A binder for this site on a bacterial DUF503 family protein has to accommodate several kinds of chemistry at once. A helix presents acidic side chains beside a small hydrophobic patch, while the neighbouring strands mix arginines, more acids and exposed backbone. A charge that suits one spot may be repelled a short distance away.

Target sequence: MDDIRVTTGMLVLDLRLPHATSLKERRQELRSLLDRLRRLEFAAAQVGPADLQQRAFVAVSTVSGAPAQLEERLDQAEALAFGTAFEVSVLRRETGVWSGPSAW

Starting nanobody (VHH): EVQLVESGGGLVQAGGSLRLSCAASGFTVSSYKMYWYRQAPGKQRVVVASISRSGTPIVSNSVKGRFTISRDNAKNTVYLQMNSLKPEDTAVYYCARGGSPGDDVSDHWGQGTQVTVSS

Predicted complex (target, then binder):
């Protein structure tokens, strides 16, 4: 009897903007990405060092009751990042599944 | 044992084309998200393309319209077709497997294949 299934996902992205002509340009591009992620109902935040002029790190997380849907959601988040002017490295893509209560 | 072997790199003139191959063993490529990364001298590895488990390709903005990722499930191989090559595409190109559900993005990388684009 497996009545509850929770699937969680997290990305950590390393974002570089090596051709940025100003810190303002980098900040605008980062804010745009974060806003779009949040509009799609991801939890998203800049993490790690906040004052790098051409680099930023972003954490993204989401939750779903279906593992396949979670994978598609994480793919959507990556696609948003890939579509920006950032050069992207995926530092971490982690998923987890919790099923409970199975002991009833 | 998981293995990824890249091939197809070489020296090419600007405007030319190359096709990279990533032969996988020890797992089924269609069961994982697969990536192509590149690393230019003195820089970190960055994603240039990915292909989802269902076969949906995504390319980075810097190579959109020039690079295409594809997969041949029967040969258990992932490809990167690189057209209209530029000197800034010069890098070692790596194939990488994404993590399985419940796992991190793993360190399952190939040894890389060098692409050098001369002007």
């Amino acid at each position: 009897m497996d009545d509850i299934r929770v699937t969680t996902g997290m990305l950590v992205l390393d974002l570089r903007l090596p051709h940025a002509t100003s810190l303002k340009e980098r900040r605008q591009e980062l804010r745009s990405l974060l806003d779009r992620l949040r509009r799609l109902e991801f939890a998203a935040a800049q993490v790690g060092p906040a004052d790098l002029q051409q680099r930023a790190f972003v954490a993204v997380s989401t939750v779903s009751g279906a593992p396949a849907q979670l994978e598609e959601r994480l793919d959507q988040a990556e696609a948003l990042a890939f579509g920006t002017a950032f050069e992207v490295s995926v530092l971490r893509r982690e998923t987890g599944v919790w099923s409970g209560p199975s002991a009833w | 044992e998981v293995q990824l072997v890249e091939s197809g790199g070489g020296l090419v003139q600007a405007g030319g084309s190359l096709r990279l191959s990533c032969a996988a063993s020890g797992f089924t490529v269609s069961s994982y998200k697969m990536y192509w990364y590149r690393q230019a001298p003195g820089k970190q590895r960055v994603v240039v393309a990915s292909i989802s488990r269902s076969g949906t390709p995504i390319v980075s903005n810097s190579v959109k319209g020039r690079f295409t990722i594809s997969r041949d499930n029967a040969k258990n191989t992932v490809y990167l077709q690189m057209n209209s090559l530029k000197p800034e595409d010069t890098a070692v190109y790596y194939c990488a497997r994404g993590g399985s559900p419940g796992d991190d993005v793993s360190d399952h990388w190939g040894q890389g294949t060098q692409v050098t684009v001369s002007s």

All structures and outcomes here are computed predictions, untested by experiment. Residues are numbered sequentially along each chain, without an antibody numbering scheme. Each round makes swaps in the parent, meaning the best design so far.

## Round 1: K33Y and I58E

Should the binder carry K33Y and I58E, its predicted affinity holds about steady. In the parent, Lys33 forms salt bridges with target Asp75 and Glu78, and Ile58 rests against target Ala79 and Phe82. The variant docks differently: Tyr33 lies along target Glu87 to Ser89 and hydrogen-bonds to the Arg16 backbone, while Glu58 pairs with target Arg55. The tie therefore says little about either swap in the original pose, and the parent stays.

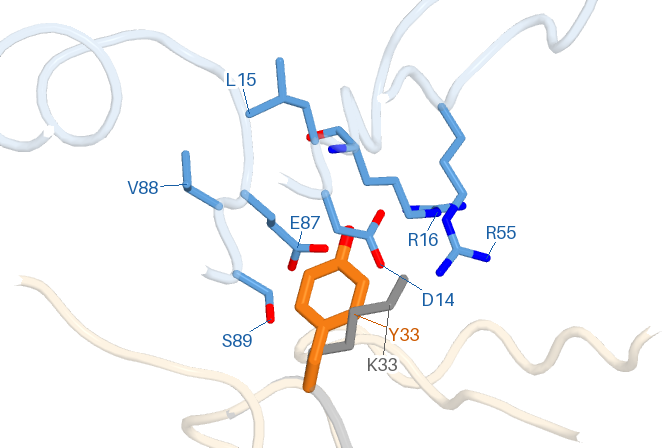
K33Y near target Arg16 and Glu87 to Ser89, with the old binder laid onto the new pose (old side chain gray, new orange, target blue). Here and below, any dashes link polar atoms that lie close in one sampled model; only those that persist from model to model count as bonds in the text.

## Round 2: D103S

Upon D103S, the complex is predicted to form about as readily. Aspartate and serine at this CDR3 position both only graze the target around Arg93, which may explain the indifference. Binder Gln44 loses its contact with target Arg16 at no evident cost. The swap is not kept.

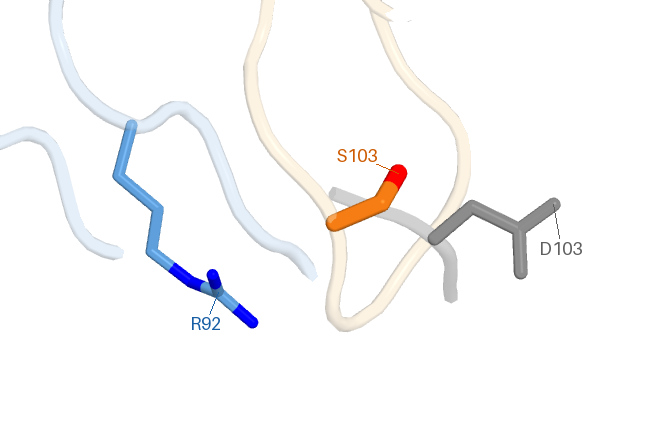
D103S near target Arg92, with the old binder laid onto the new pose.

## Round 3: Y35R

It seems from the prediction that the Y35R variant binds far less strongly than the parent. Tyr35, in CDR1, leans on target Glu78 and hydrogen-bonds to it, whereas the variant has no reliable pose. Arginine could in principle pair with glutamate, so the ring's shape may matter more here than an opposite charge.

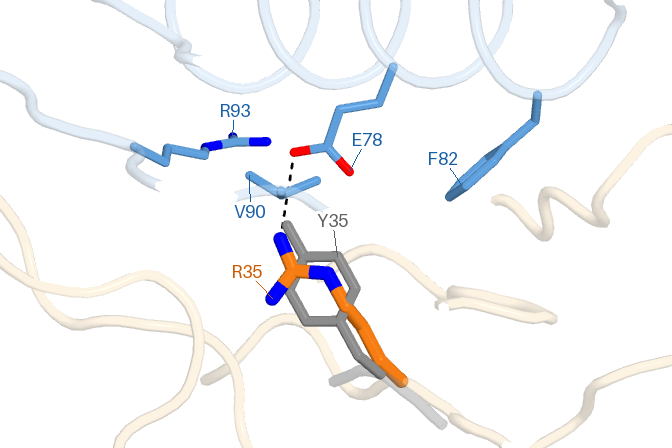
Y35R with target Glu78, Phe82, Val90 and Arg93.

## Round 4: R53N and G102N

If you make R53N and G102N, predicted binding stays about put. Binder Arg53 in CDR2 touches target Glu71, and binder Gly102 shares a backbone hydrogen bond with target Thr95. Neither asparagine holds a steady contact, suggesting that those two interactions contribute little. The parent is unchanged.

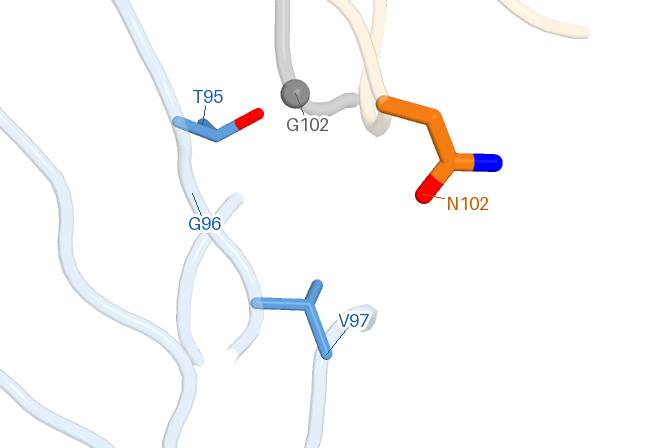
G102N with target Thr95, Gly96 and Val97.

## Round 5: Y35H and I58Y

The Y35H and I58Y variant is one to drop, with far worse predicted binding. It yields no dependable pose. Histidine may not reach target Glu78 as tyrosine does, or the larger binder Tyr58 may crowd target Ala79 and Phe82; the pair cannot tell us which.

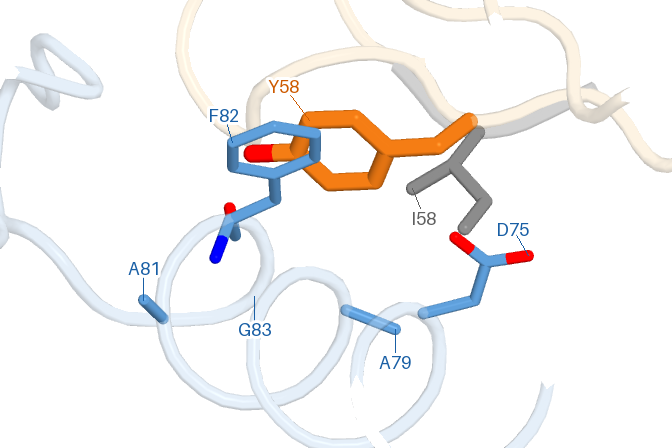
I58Y near target Ala79 and Phe82, with the variant laid onto the parent's pose.

## Round 6: D103F and D104I

Put simply, D103F and D104I make the binder stick less tightly in the prediction. The parent's Asp104 forms a salt bridge with target Arg92, while its Asp103 only brushes the surface. Removing two acids near target arginines may be the cost, but the variant's pose is too uncertain to confirm this.

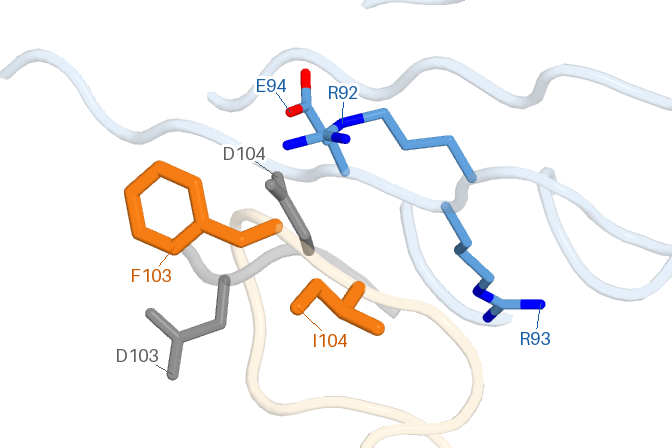
D103F and D104I with target Arg92, Arg93 and Glu94.

## Round 7: Y35R and D103Y

Should the binder carry Y35R and D103Y, its affinity is expected to fall sharply. The tyrosine that engages target Glu78 is again gone, and no trustworthy pose emerges. Y35R alone produces a large loss, so we learn only that D103Y does not rescue it.

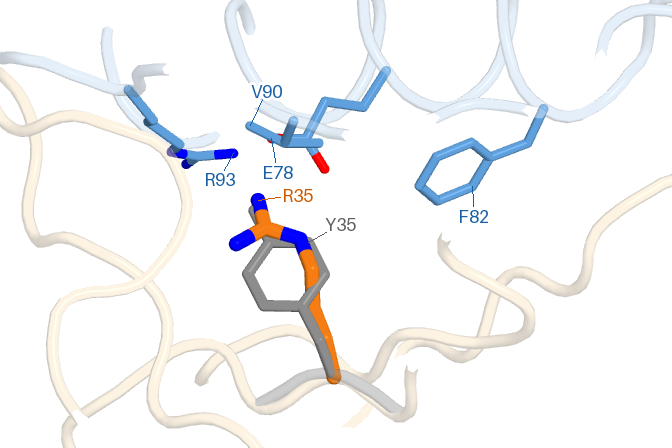
Y35R near target Glu78 and Arg93, with the variant laid onto the parent's pose.

## Round 8: G98D

Upon G98D, the modelled complex forms more readily. Gly98 in CDR3 has no lasting contact, but aspartate lies against target Arg93 and forms a salt bridge with it. That pairing apparently outweighs the lost contact between binder Val105 and target Arg92, and it may also ease repulsion between Arg93 and binder Lys33. This variant becomes the parent.

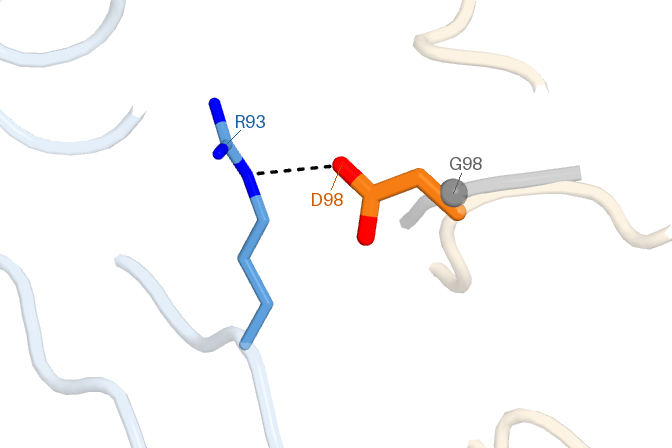
G98D with target Arg93.

## Round 9: Y35D and S52D

It seems that the Y35D and S52D variant, as modelled, binds far less strongly than the parent. Binder Tyr35 engages target Glu78, and binder Ser52 sits just within reach of target Asp75. Both swaps would set acid against acid, so repulsion is plausible, though there is no credible pose to inspect.

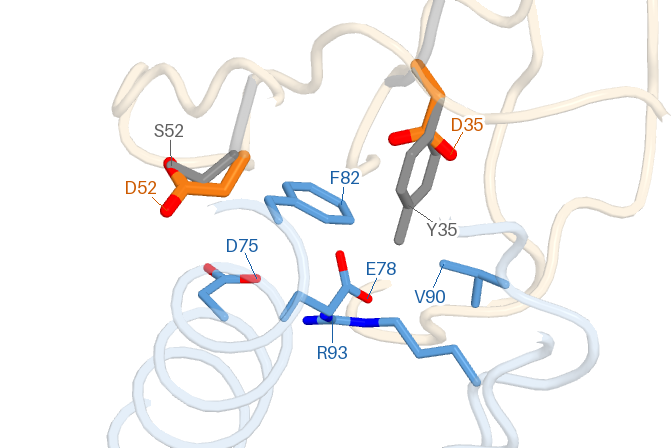
Y35D and S52D near target Asp75 and Glu78, with the variant laid onto the parent's pose.

## Round 10: S52A and I58T

If you make S52A and I58T, predicted binding goes up by a large margin. In CDR2, Ala52 skims target Asp75 as serine does, and Thr58 covers target Ala79 and Phe82 as isoleucine does. Binder Gln44 loses its hydrogen bond to target Arg55. These contacts do not explain the gain, and neither swap can claim it alone. Both pass into the new parent.

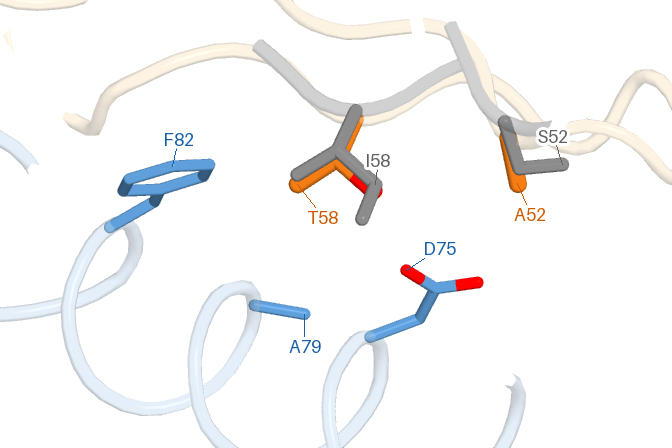
S52A and I58T with target Asp75, Ala79 and Phe82.

## Round 11: S100A and G102S

The S100A and G102S variant is a drop, predicted to bind worse. Neither CDR3 position holds a steady contact in the current parent, and Ser102 adds none. Binder Ala100 gains a backbone hydrogen bond with target Val90, and binder Gln44 regains target Arg55. The added bonds leave the loss unexplained.

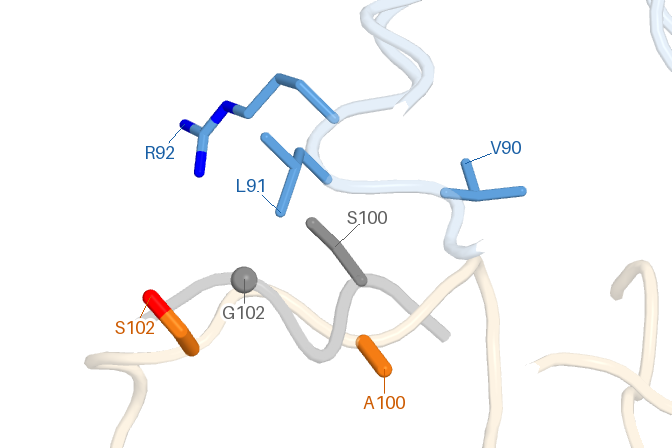
S100A and G102S with target Val90, Leu91 and Arg92.

## Round 12: S50T and D103S

Put simply, S50T and D103S loosen the binder's predicted grip. Ser50 in CDR2 hardly reaches target Phe82, while threonine presses against it; binder position 103 has no steady contact either way. D103S is neutral in an earlier parent, so suspicion falls on the extra methyl of Thr50, though it is not tested alone.

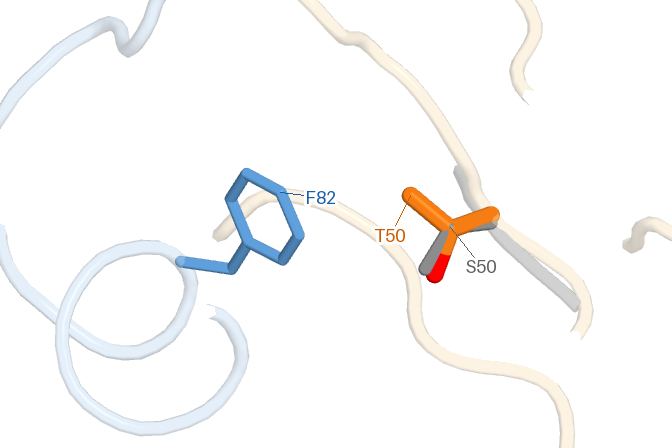
S50T with target Phe82.

## Round 13: R53K and T58V

Should the binder carry R53K and T58V, its computed affinity rises. Binder Lys53 forms a salt bridge with target Glu71, which the parent's arginine only grazes. Binder Val58 keeps threonine's branched shape and offers a wholly nonpolar surface to target Ala79 and Phe82. The bond from binder Gln44 to target Arg55 also returns. Either swap could be responsible, and both are carried forward.

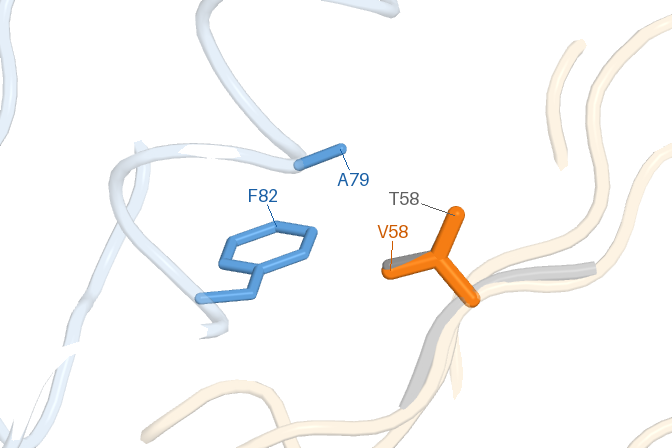
T58V with target Ala79 and Phe82.

## Round 14: K33N

Upon K33N, the complex is expected to form far less readily. Binder Lys33 bridges target Asp75 and Glu78, and with the shorter, neutral asparagine no convincing pose remains. Those salt bridges appear to anchor this binding mode, despite the like charge of target Arg93 nearby.

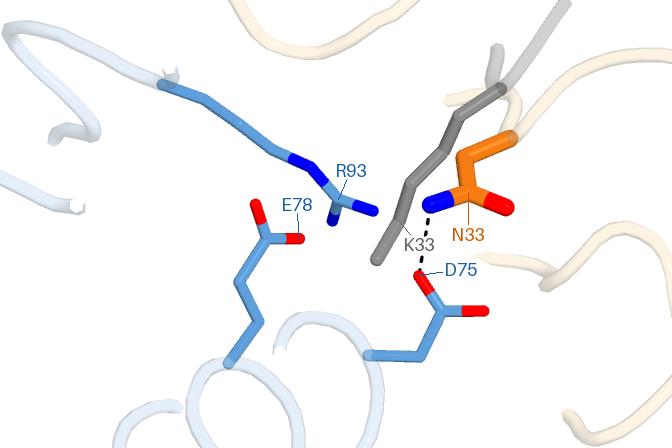
K33N with target Asp75, Glu78 and Arg93.

## Round 15: D98L and D104T

It seems that the D98L and D104T variant has far weaker predicted binding than the parent. Binder Leu98 touches target Val90 in place of the salt bridge to Arg93. Binder Thr104 meets target Arg92 and Glu94, where this parent's aspartate has no steady contact, and binder Lys53 loses target Glu71. The new packing probably fails to repay the lost charge pairs.

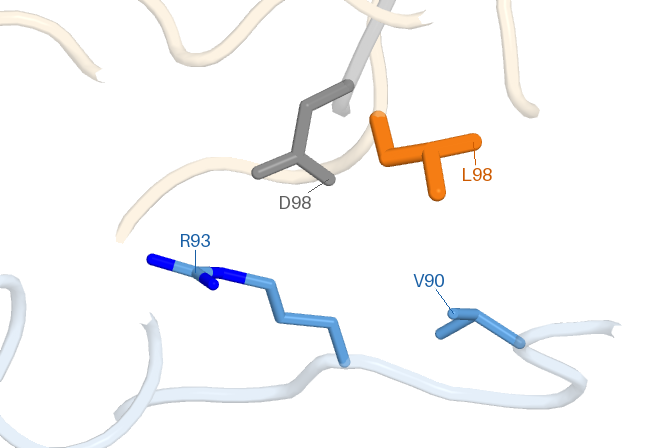
D98L with target Val90 and Arg93.

## Round 16: K33P and A52S

If you make K33P and A52S, modelled binding goes down steeply. No pose is reliable. Proline removes the charge that engages target Asp75 and Glu78 and may distort the binder's backbone, while A52S undoes part of round 10. The result fits that of K33N, but the two swaps cannot be separated.

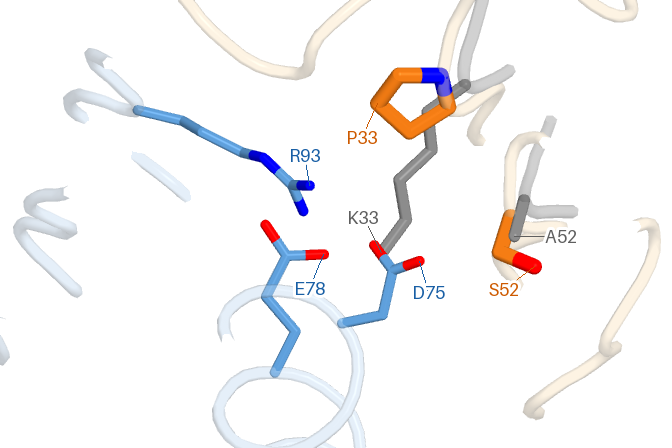
K33P and A52S with target Asp75, Glu78 and Arg93.

## The resulting design

The best design is that of round 13, which differs from the start by S52A, R53K, I58V and G98D. It is predicted to bind far better than the start, with moderate confidence in the interface.

Final sequence: EVQLVESGGGLVQAGGSLRLSCAASGFTVSSYKMYWYRQAPGKQRVVVASIAKSGTPVVSNSVKGRFTISRDNAKNTVYLQMNSLKPEDTAVYYCARDGSPGDDVSDHWGQGTQVTVSS

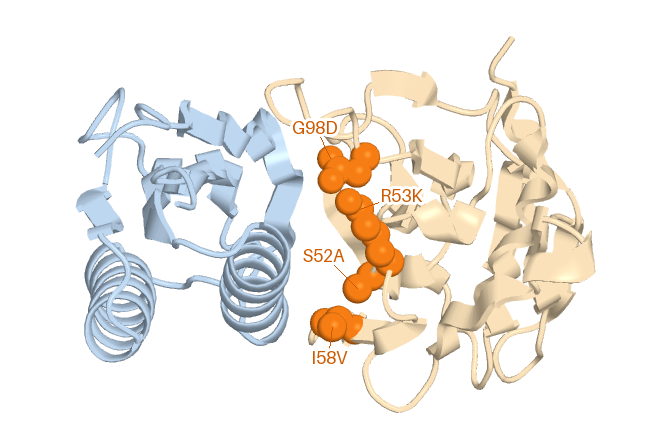
The whole final complex, with the target pale blue, the binder pale orange and side chains that differ from the start as orange spheres.

The predictions favor charges matched locally: binder Lys33 against target Asp75 and Glu78, binder Asp98 against target Arg93 and, less certainly, binder Lys53 against target Glu71. They favor tyrosine at binder position 35, offering both a ring and a hydrogen bond to target Glu78. In CDR2 they lean toward compact side chains, with Ser50, Ala52 and a small branched residue at 58, although this evidence comes from paired swaps.

The binder's framework also carries much of the modelled interface, and none of it is varied here. Its Tyr37 and Lys43 to Val47 engage the target's strands, while its Val47 and Asn61 meet target Phe82.

The predictions argue against replacing Tyr35, removing the charge at binder position 33 or 98 in this pose, and aiming acids at the acidic helix. Added bulk beside target Phe82 also looks unfavorable, and extra contacts alone are no assurance of better predicted binding.